# Reading a Nanobody Interface with Ribosomal Protein uL22

The starting design is a 124-residue nanobody modelled against a mostly helical face of its target, the bacterial large ribosomal subunit protein uL22.

Target sequence: MEAKAMSRWVRVSYDKTRLLTREIQGKKVDEALKFTRFAKTKSAKPVRKCLESAIANAEENYDMDVETLYVKEARVDKGPFLKRVVPNSRGRADLQKKRTSHIMIVVSDEIPGKKKSTTTKKGEADQSAAS

Starting nanobody: QVQLVESGGGLVQTGDSLRLSCAASGRTDDLLEMGWFRQAPGKERELVAAIRILMGTTYYADFAKGRFTISRDNAKNMLYLRMSSLKPEDTAVYYCAATERLIPWTRAEKYAYWGQGTQVTVSS

Structure prediction before any mutation:
Amino acid sequence: MEAKAMSRWVRVSYDKTRLLTREIQGKKVDEALKFTRFAKTKSAKPVRKCLESAIANAEENYDMDVETLYVKEARVDKGPFLKRVVPNSRGRADLQKKRTSHIMIVVSDEIPGKKKSTTTKKGEADQSAAS
Amino acid sequence: QVQLVESGGGLVQTGDSLRLSCAASGRTDDLLEMGWFRQAPGKERELVAAIRILMGTTYYADFAKGRFTISRDNAKNMLYLRMSSLKPEDTAVYYCAATERLIPWTRAEKYAYWGQGTQVTVSS
Repeated sequence: MEAKAMSRWVRVSYDKTRLLTREIQGKKVDEALKFTRFAKTKSAKPVRKCLESAIANAEENYDMDVETLYVKEARVDKGPFLKRVVPNSRGRADLQKKRTSHIMIVVSDEIPGKKKSTTTKKGEADQSAAS
Repeated sequence: QVQLVESGGGLVQTGDSLRLSCAASGRTDDLLEMGWFRQAPGKERELVAAIRILMGTTYYADFAKGRFTISRDNAKNMLYLRMSSLKPEDTAVYYCAATERLIPWTRAEKYAYWGQGTQVTVSS
């Protein structure tokens, strides 16, 4: 099962927000919430609010167990610039462009295809090769 | 690493109001949910109300809806339960609880931190 939420027209930059969403992708929602709570970027609150909405959708609409949820996808798309025309002191109009982004977060209770590996070198018995 | 201390319990009469407080200290920045539970003698501990700290959403047991209000002061790390229109069946030890996990609402066994409890007694 999956649940998603979107936040459109958010006044944050694509590049900065994408760094944050990359960090939370694949994390359990508990870890993702804590990460976005302590991140110091302008994007942290909008990303957290979108994540919170996805979690609420999962619990309320699909009756999913919040304990099992993880961030399956955290995506940012570039939105249009919001253009504002403001008068200046010279009797002319200035054009201001303000960045927007669209944030989408998908949470899932299905653990990604975890496979048992019988050939991993990390499972080896020898940790003392250097001594 | 989180310590919870309840206060505000006591003996009141039917119809009275009471406000319980819970002071949280220690590493409270990681908390995701807090709630109030109660336990009457010989009964299982039951959820009264809970709040998801970041989301601000609240949940109330059926018996608490319309009579009790959970709230939190983030700056002071205080959790409150305002109880009004109290009844004798509200008599119980009330516990403050918290967790660093996002959990299904009513699951007492999933709360990691507990206070010592405060007695509320409602007389006829």

Numbering runs sequentially along each chain, without an antibody scheme. The binder's CDR1 loop lies along target Asp30, Lys34, Arg37 and Phe38. In CDR2, Arg52 forms a salt bridge with target Glu59. In CDR3, Leu102 rests against target Leu33, Ile55 and Val66, while Lys110 pairs with target Glu67.

Every structure and effect on binding described here comes from computation rather than experiment.

## 1. L32F, I53L, L54V and R101L

How does the binder fare with L32F, I53L, L54V and R101L together?

The combination is predicted to be damaging. Originally, binder Leu32 touches target Asp30 and Lys34, and binder Leu54 touches target Leu33 and Arg37; the other two positions make little contact. Reshaping the leucines may spoil the fit, but the variant cannot be placed reliably, and no single change can be blamed.

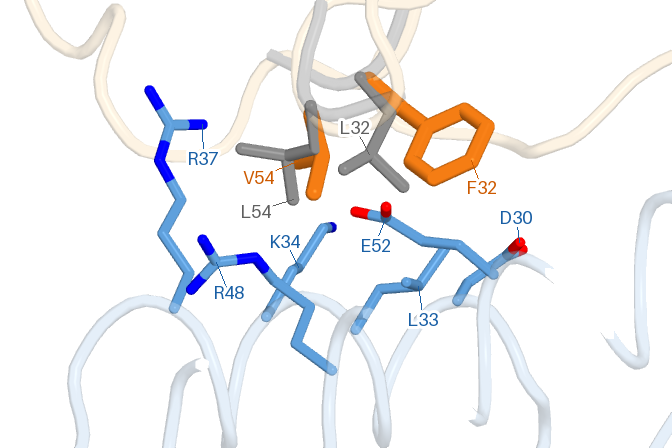
L54V and L32F overlaid on the earlier pose, with old side chains gray, new ones orange, and target residues, including Leu33, Lys34 and Arg37, blue. The close-ups each come from a single predicted structure, whose polar contacts are dashed; the text goes by what most predictions agree on, which may be fewer bonds.

## 2. R52I, E100D, L102S and W105Y

What follows from combining R52I, E100D, L102S and W105Y?

The calculation disfavors this variant. It removes the charge that pairs with target Glu59 and puts a small polar serine where binder Leu102 meets a hydrophobic patch. Either could matter, though the new contacts are uncertain.

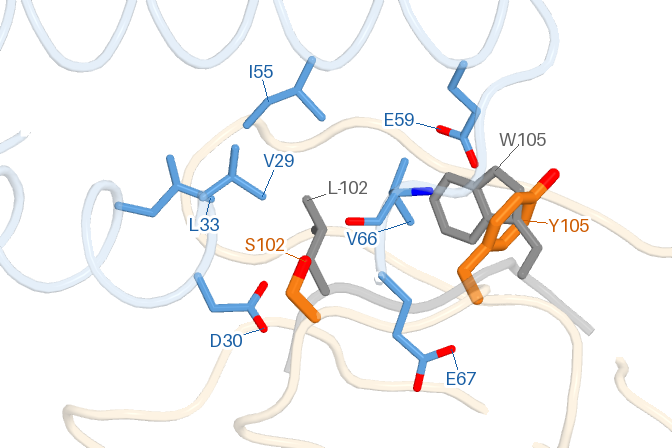
L102S and W105Y overlaid on the earlier pose, near target Leu33, Ile55, Glu59 and Val66.

## 3. D29G

What does D29G do in CDR1?

It is predicted to be tolerated, with no clear gain, so the starting design stays. Glycine gives up contact with target Phe38 but keeps the backbone hydrogen bond to target Arg37, suggesting that the side chain is dispensable.

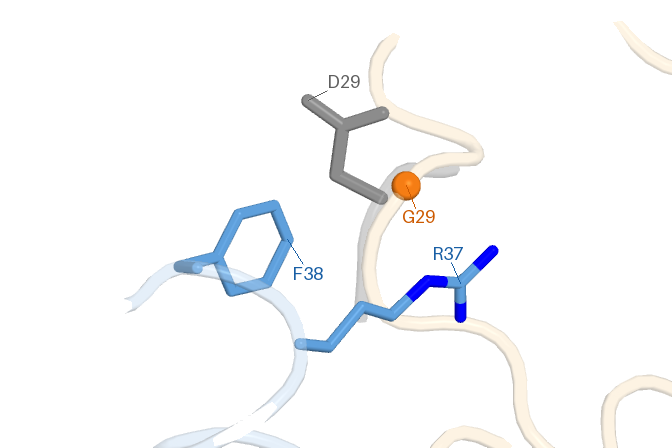
D29G beside target Arg37 and Phe38.

## 4. P104R

How does the binder respond to P104R in CDR3?

The change is predicted to be advantageous, and this variant becomes the working design. Proline only grazes the target. Arginine forms salt bridges with target Asp63 and Asp65 and a backbone hydrogen bond with Glu67, so a long, positive side chain appears to suit this acidic stretch. Binder Arg52 also gains contact with target Val66.

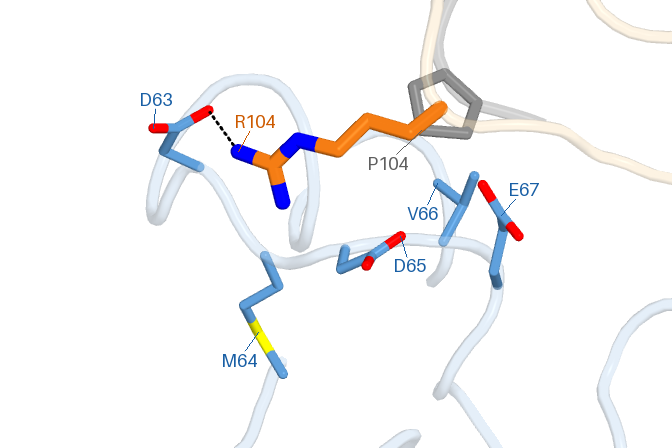
P104R beside target Asp63, Asp65 and Glu67.

## 5. R52N, L54N, L102M and R104N

What happens with R52N, L54N, L102M and R104N at once?

By the model, this variant is far less likely to bind. Neutral asparagines cannot reproduce the arginines' salt bridges to target Glu59, Asp63 and Asp65. That is a plausible cause, but the changes come together and yield no dependable structure.

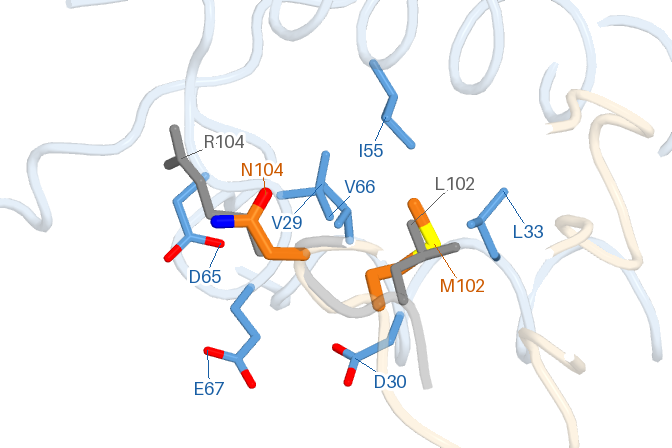
L102M and R104N with target Leu33, Ile55, Asp65 and Glu67.

## 6. R104Y

Where does R104Y leave the design?

It is disfavored by the calculation. Tyrosine is large and can hydrogen bond, but lacks the charge that pairs with target Asp63 and Asp65. Its placement is uncertain, yet the result suggests that bulk cannot stand in for arginine.

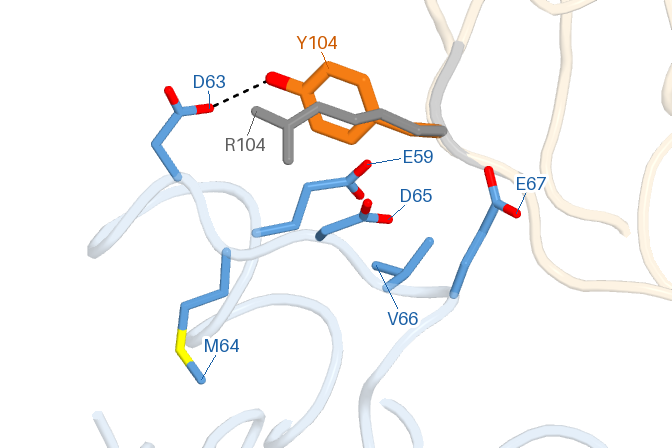
R104Y with target Asp63, Asp65 and Glu67.

## 7. R52H

What is the effect of R52H in CDR2?

The change is predicted to be severely damaging. Binder Arg52 reaches target Glu59 and Val66, which the shorter, mostly neutral histidine probably cannot engage in the same way. No reliable arrangement of the complex emerges.

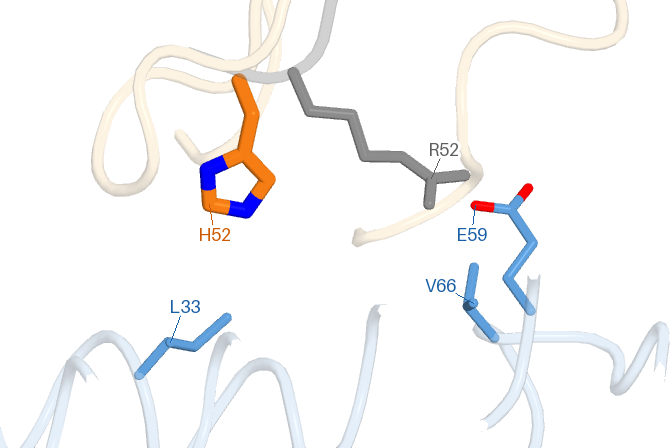
R52H with target Leu33, Glu59 and Val66.

## 8. L31D, R104S, W105F and K110R

How do L31D, R104S, W105F and K110R perform together?

The calculation strongly disfavors them. Serine lacks the charge for target Asp63 and Asp65, and phenylalanine lacks the ring NH that lets binder Trp105 hydrogen bond to target Glu59. These losses may add up, although the new geometry and each change's share are unresolved.

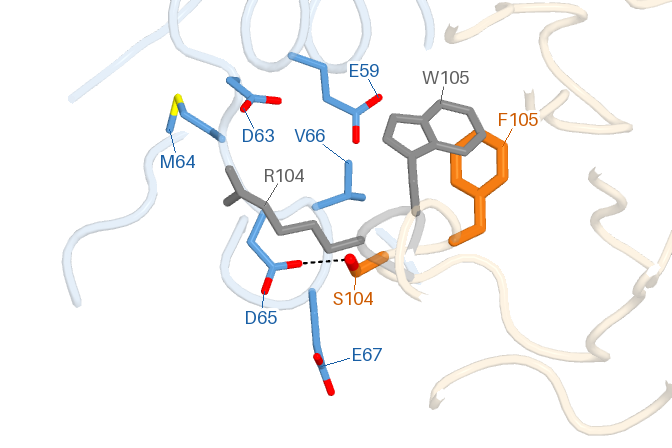
R104S and W105F with target Glu59, Asp63 and Asp65.

## 9. R52Y

How does tyrosine compare with arginine in R52Y?

It leaves the nanobody much less likely to bind, by the model. An aromatic ring might in principle cover target Val66, but it cannot form a salt bridge with Glu59. Lost charge is a likely explanation, with no trustworthy structure to confirm it.

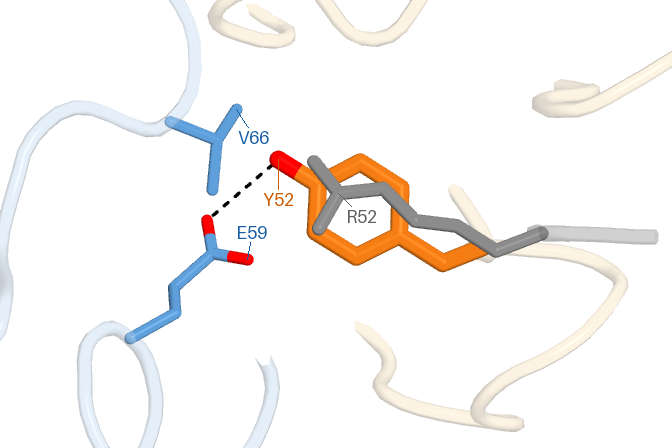
R52Y with target Glu59 and Val66.

## 10. L102Y

What comes of L102Y in CDR3?

This change is predicted to be highly damaging. Leucine nestles against target Leu33, Ile55 and Val66 and makes a backbone hydrogen bond with target Asp30. Tyrosine may be too bulky or polar for that patch, though its own contacts cannot be established.

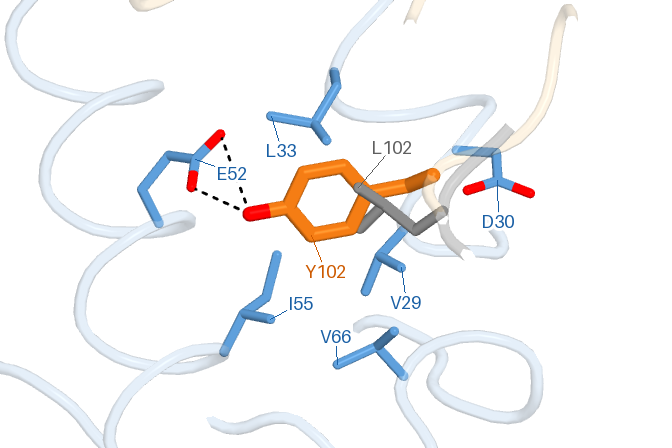
L102Y with target Asp30, Leu33, Ile55 and Val66.

## 11. T57S

How does T57S affect the design?

The calculation is essentially indifferent, and threonine stays. It only brushes target Glu60, and serine makes no consistent contact, so there seems to be little to lose.

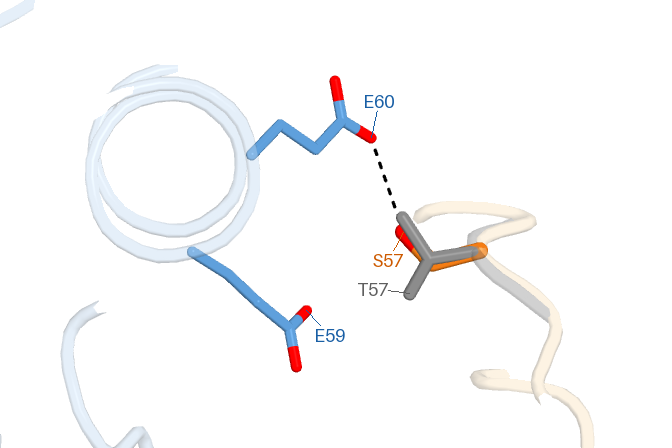
T57S near target Glu59 and Glu60, with the old binder overlaid on the new pose.

## 12. R101N

What results from R101N?

It is predicted to be tolerated, but is not carried forward. Binder Arg101 forms a salt bridge with target Asp30 in the working design, whereas asparagine scarcely reaches it. Apparently, not every modelled salt bridge contributes much.

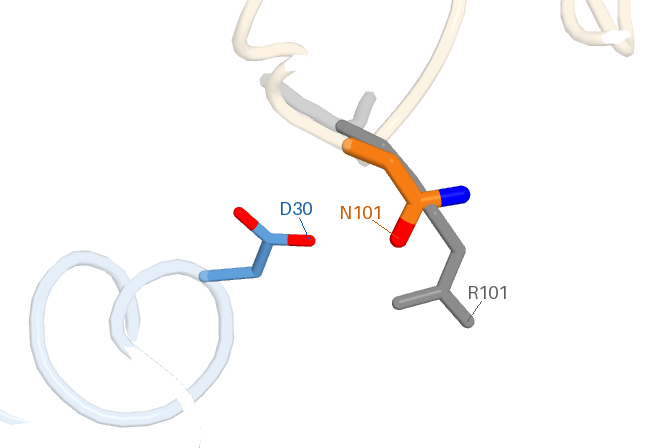
R101N beside target Asp30.

## 13. L54E

How does CDR2 respond to L54E?

The calculation favors this change, which joins the working design. Leucine by now only skims target Arg37 and Arg48, while glutamate forms salt bridges with both. These seem to outweigh the like charge of nearby target Glu52 and the loss of binder Arg101's bridge to target Asp30.

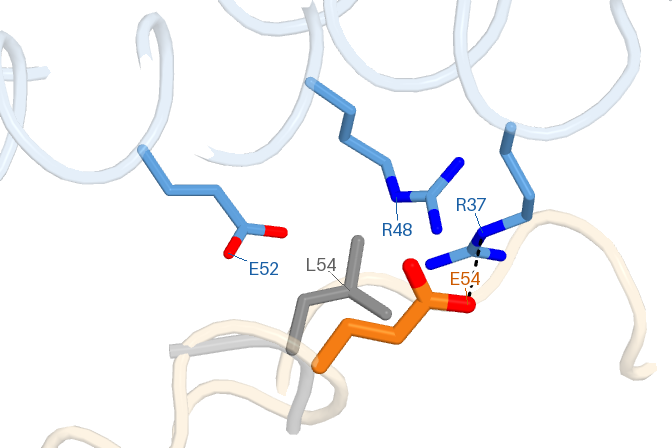
L54E among target Arg37, Arg48 and Glu52.

## 14. D29G, E33Q, T57R and K110G

What do D29G, E33Q, T57R and K110G do together?

They make the nanobody more likely to bind, by the model, and all enter the working design. Binder Arg57 lies against target Ala56 and forms a salt bridge with target Glu60. Binder Gly29 keeps its backbone bond, while positions 33 and 110 have no stable contact before or after.

Binder Arg104 and Arg107 lose bridges to target Asp63 and Asp65, respectively. Arg57's new contacts may compensate, but no variant isolates that change.

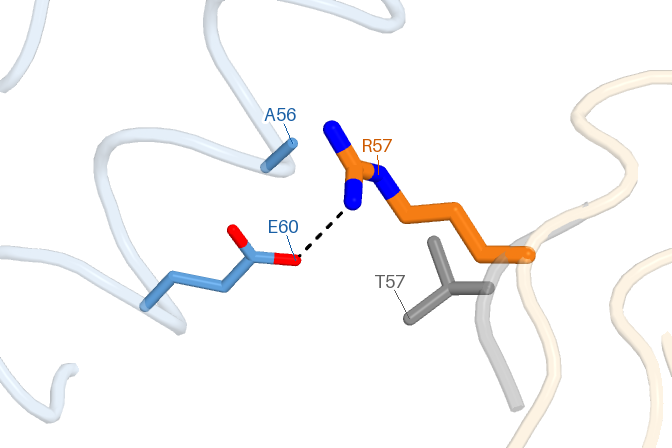
T57R beside target Ala56 and Glu60.

## 15. R52N

How does R52N fare on its own?

It is strongly disfavored by the calculation. Asparagine loses the salt bridge to target Glu59 and finds no steady partner. Binder Arg57 and Trp105 engage Glu59 instead, yet apparently cannot replace Arg52.

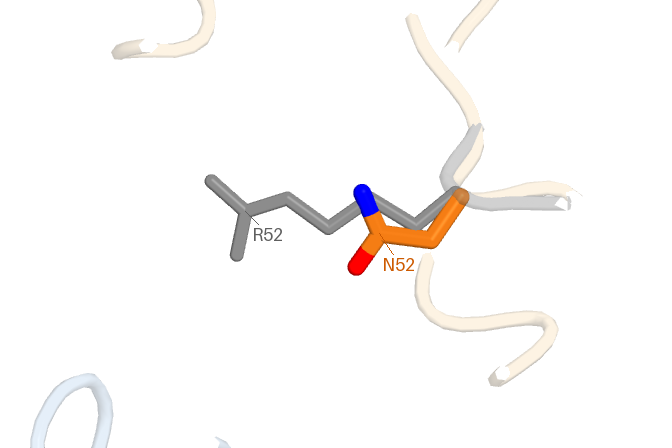
R52N, with the old binder overlaid on the new pose and no target residue close enough to draw.

## What the target wants

The best design carries D29G, E33Q, L54E, T57R, P104R and K110G. By the model, it is far more likely to bind than the starting design, with moderate confidence in its interface.

Final nanobody: QVQLVESGGGLVQTGDSLRLSCAASGRTGDLLQMGWFRQAPGKERELVAAIRIEMGRTYYADFAKGRFTISRDNAKNMLYLRMSSLKPEDTAVYYCAATERLIRWTRAEGYAYWGQGTQVTVSS

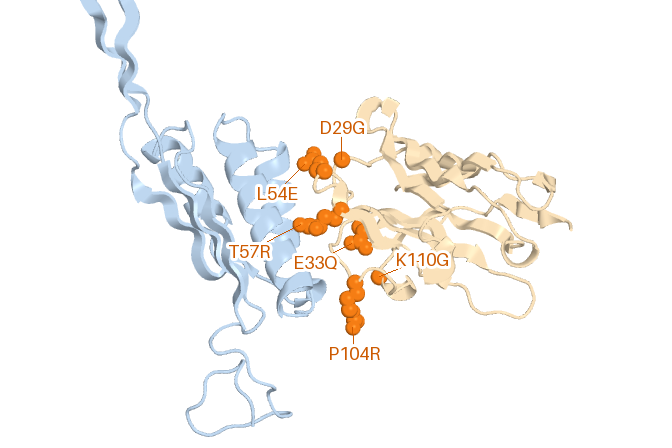
The final complex, with the target pale blue, the binder pale orange and changed side chains as orange spheres.

The predictions favor a hydrophobic center surrounded by matched charges. Binder Leu102 covers target Leu33, Ile55 and Val66, with binder Met55 also touching Ile55. Arginine is preferred at binder position 52, facing target Glu59, and at 104, facing target Asp65 and Glu67. Glutamate at binder position 54 complements target Arg37 and Arg48. Binder Arg57 plausibly helps opposite target Glu60, although it is favored only as part of a group.

The calculations argue against tyrosine at binder position 102 or 104, and against histidine, tyrosine or asparagine at 52. They leave more freedom at binder positions 29 and 101, where smaller side chains make little predicted difference.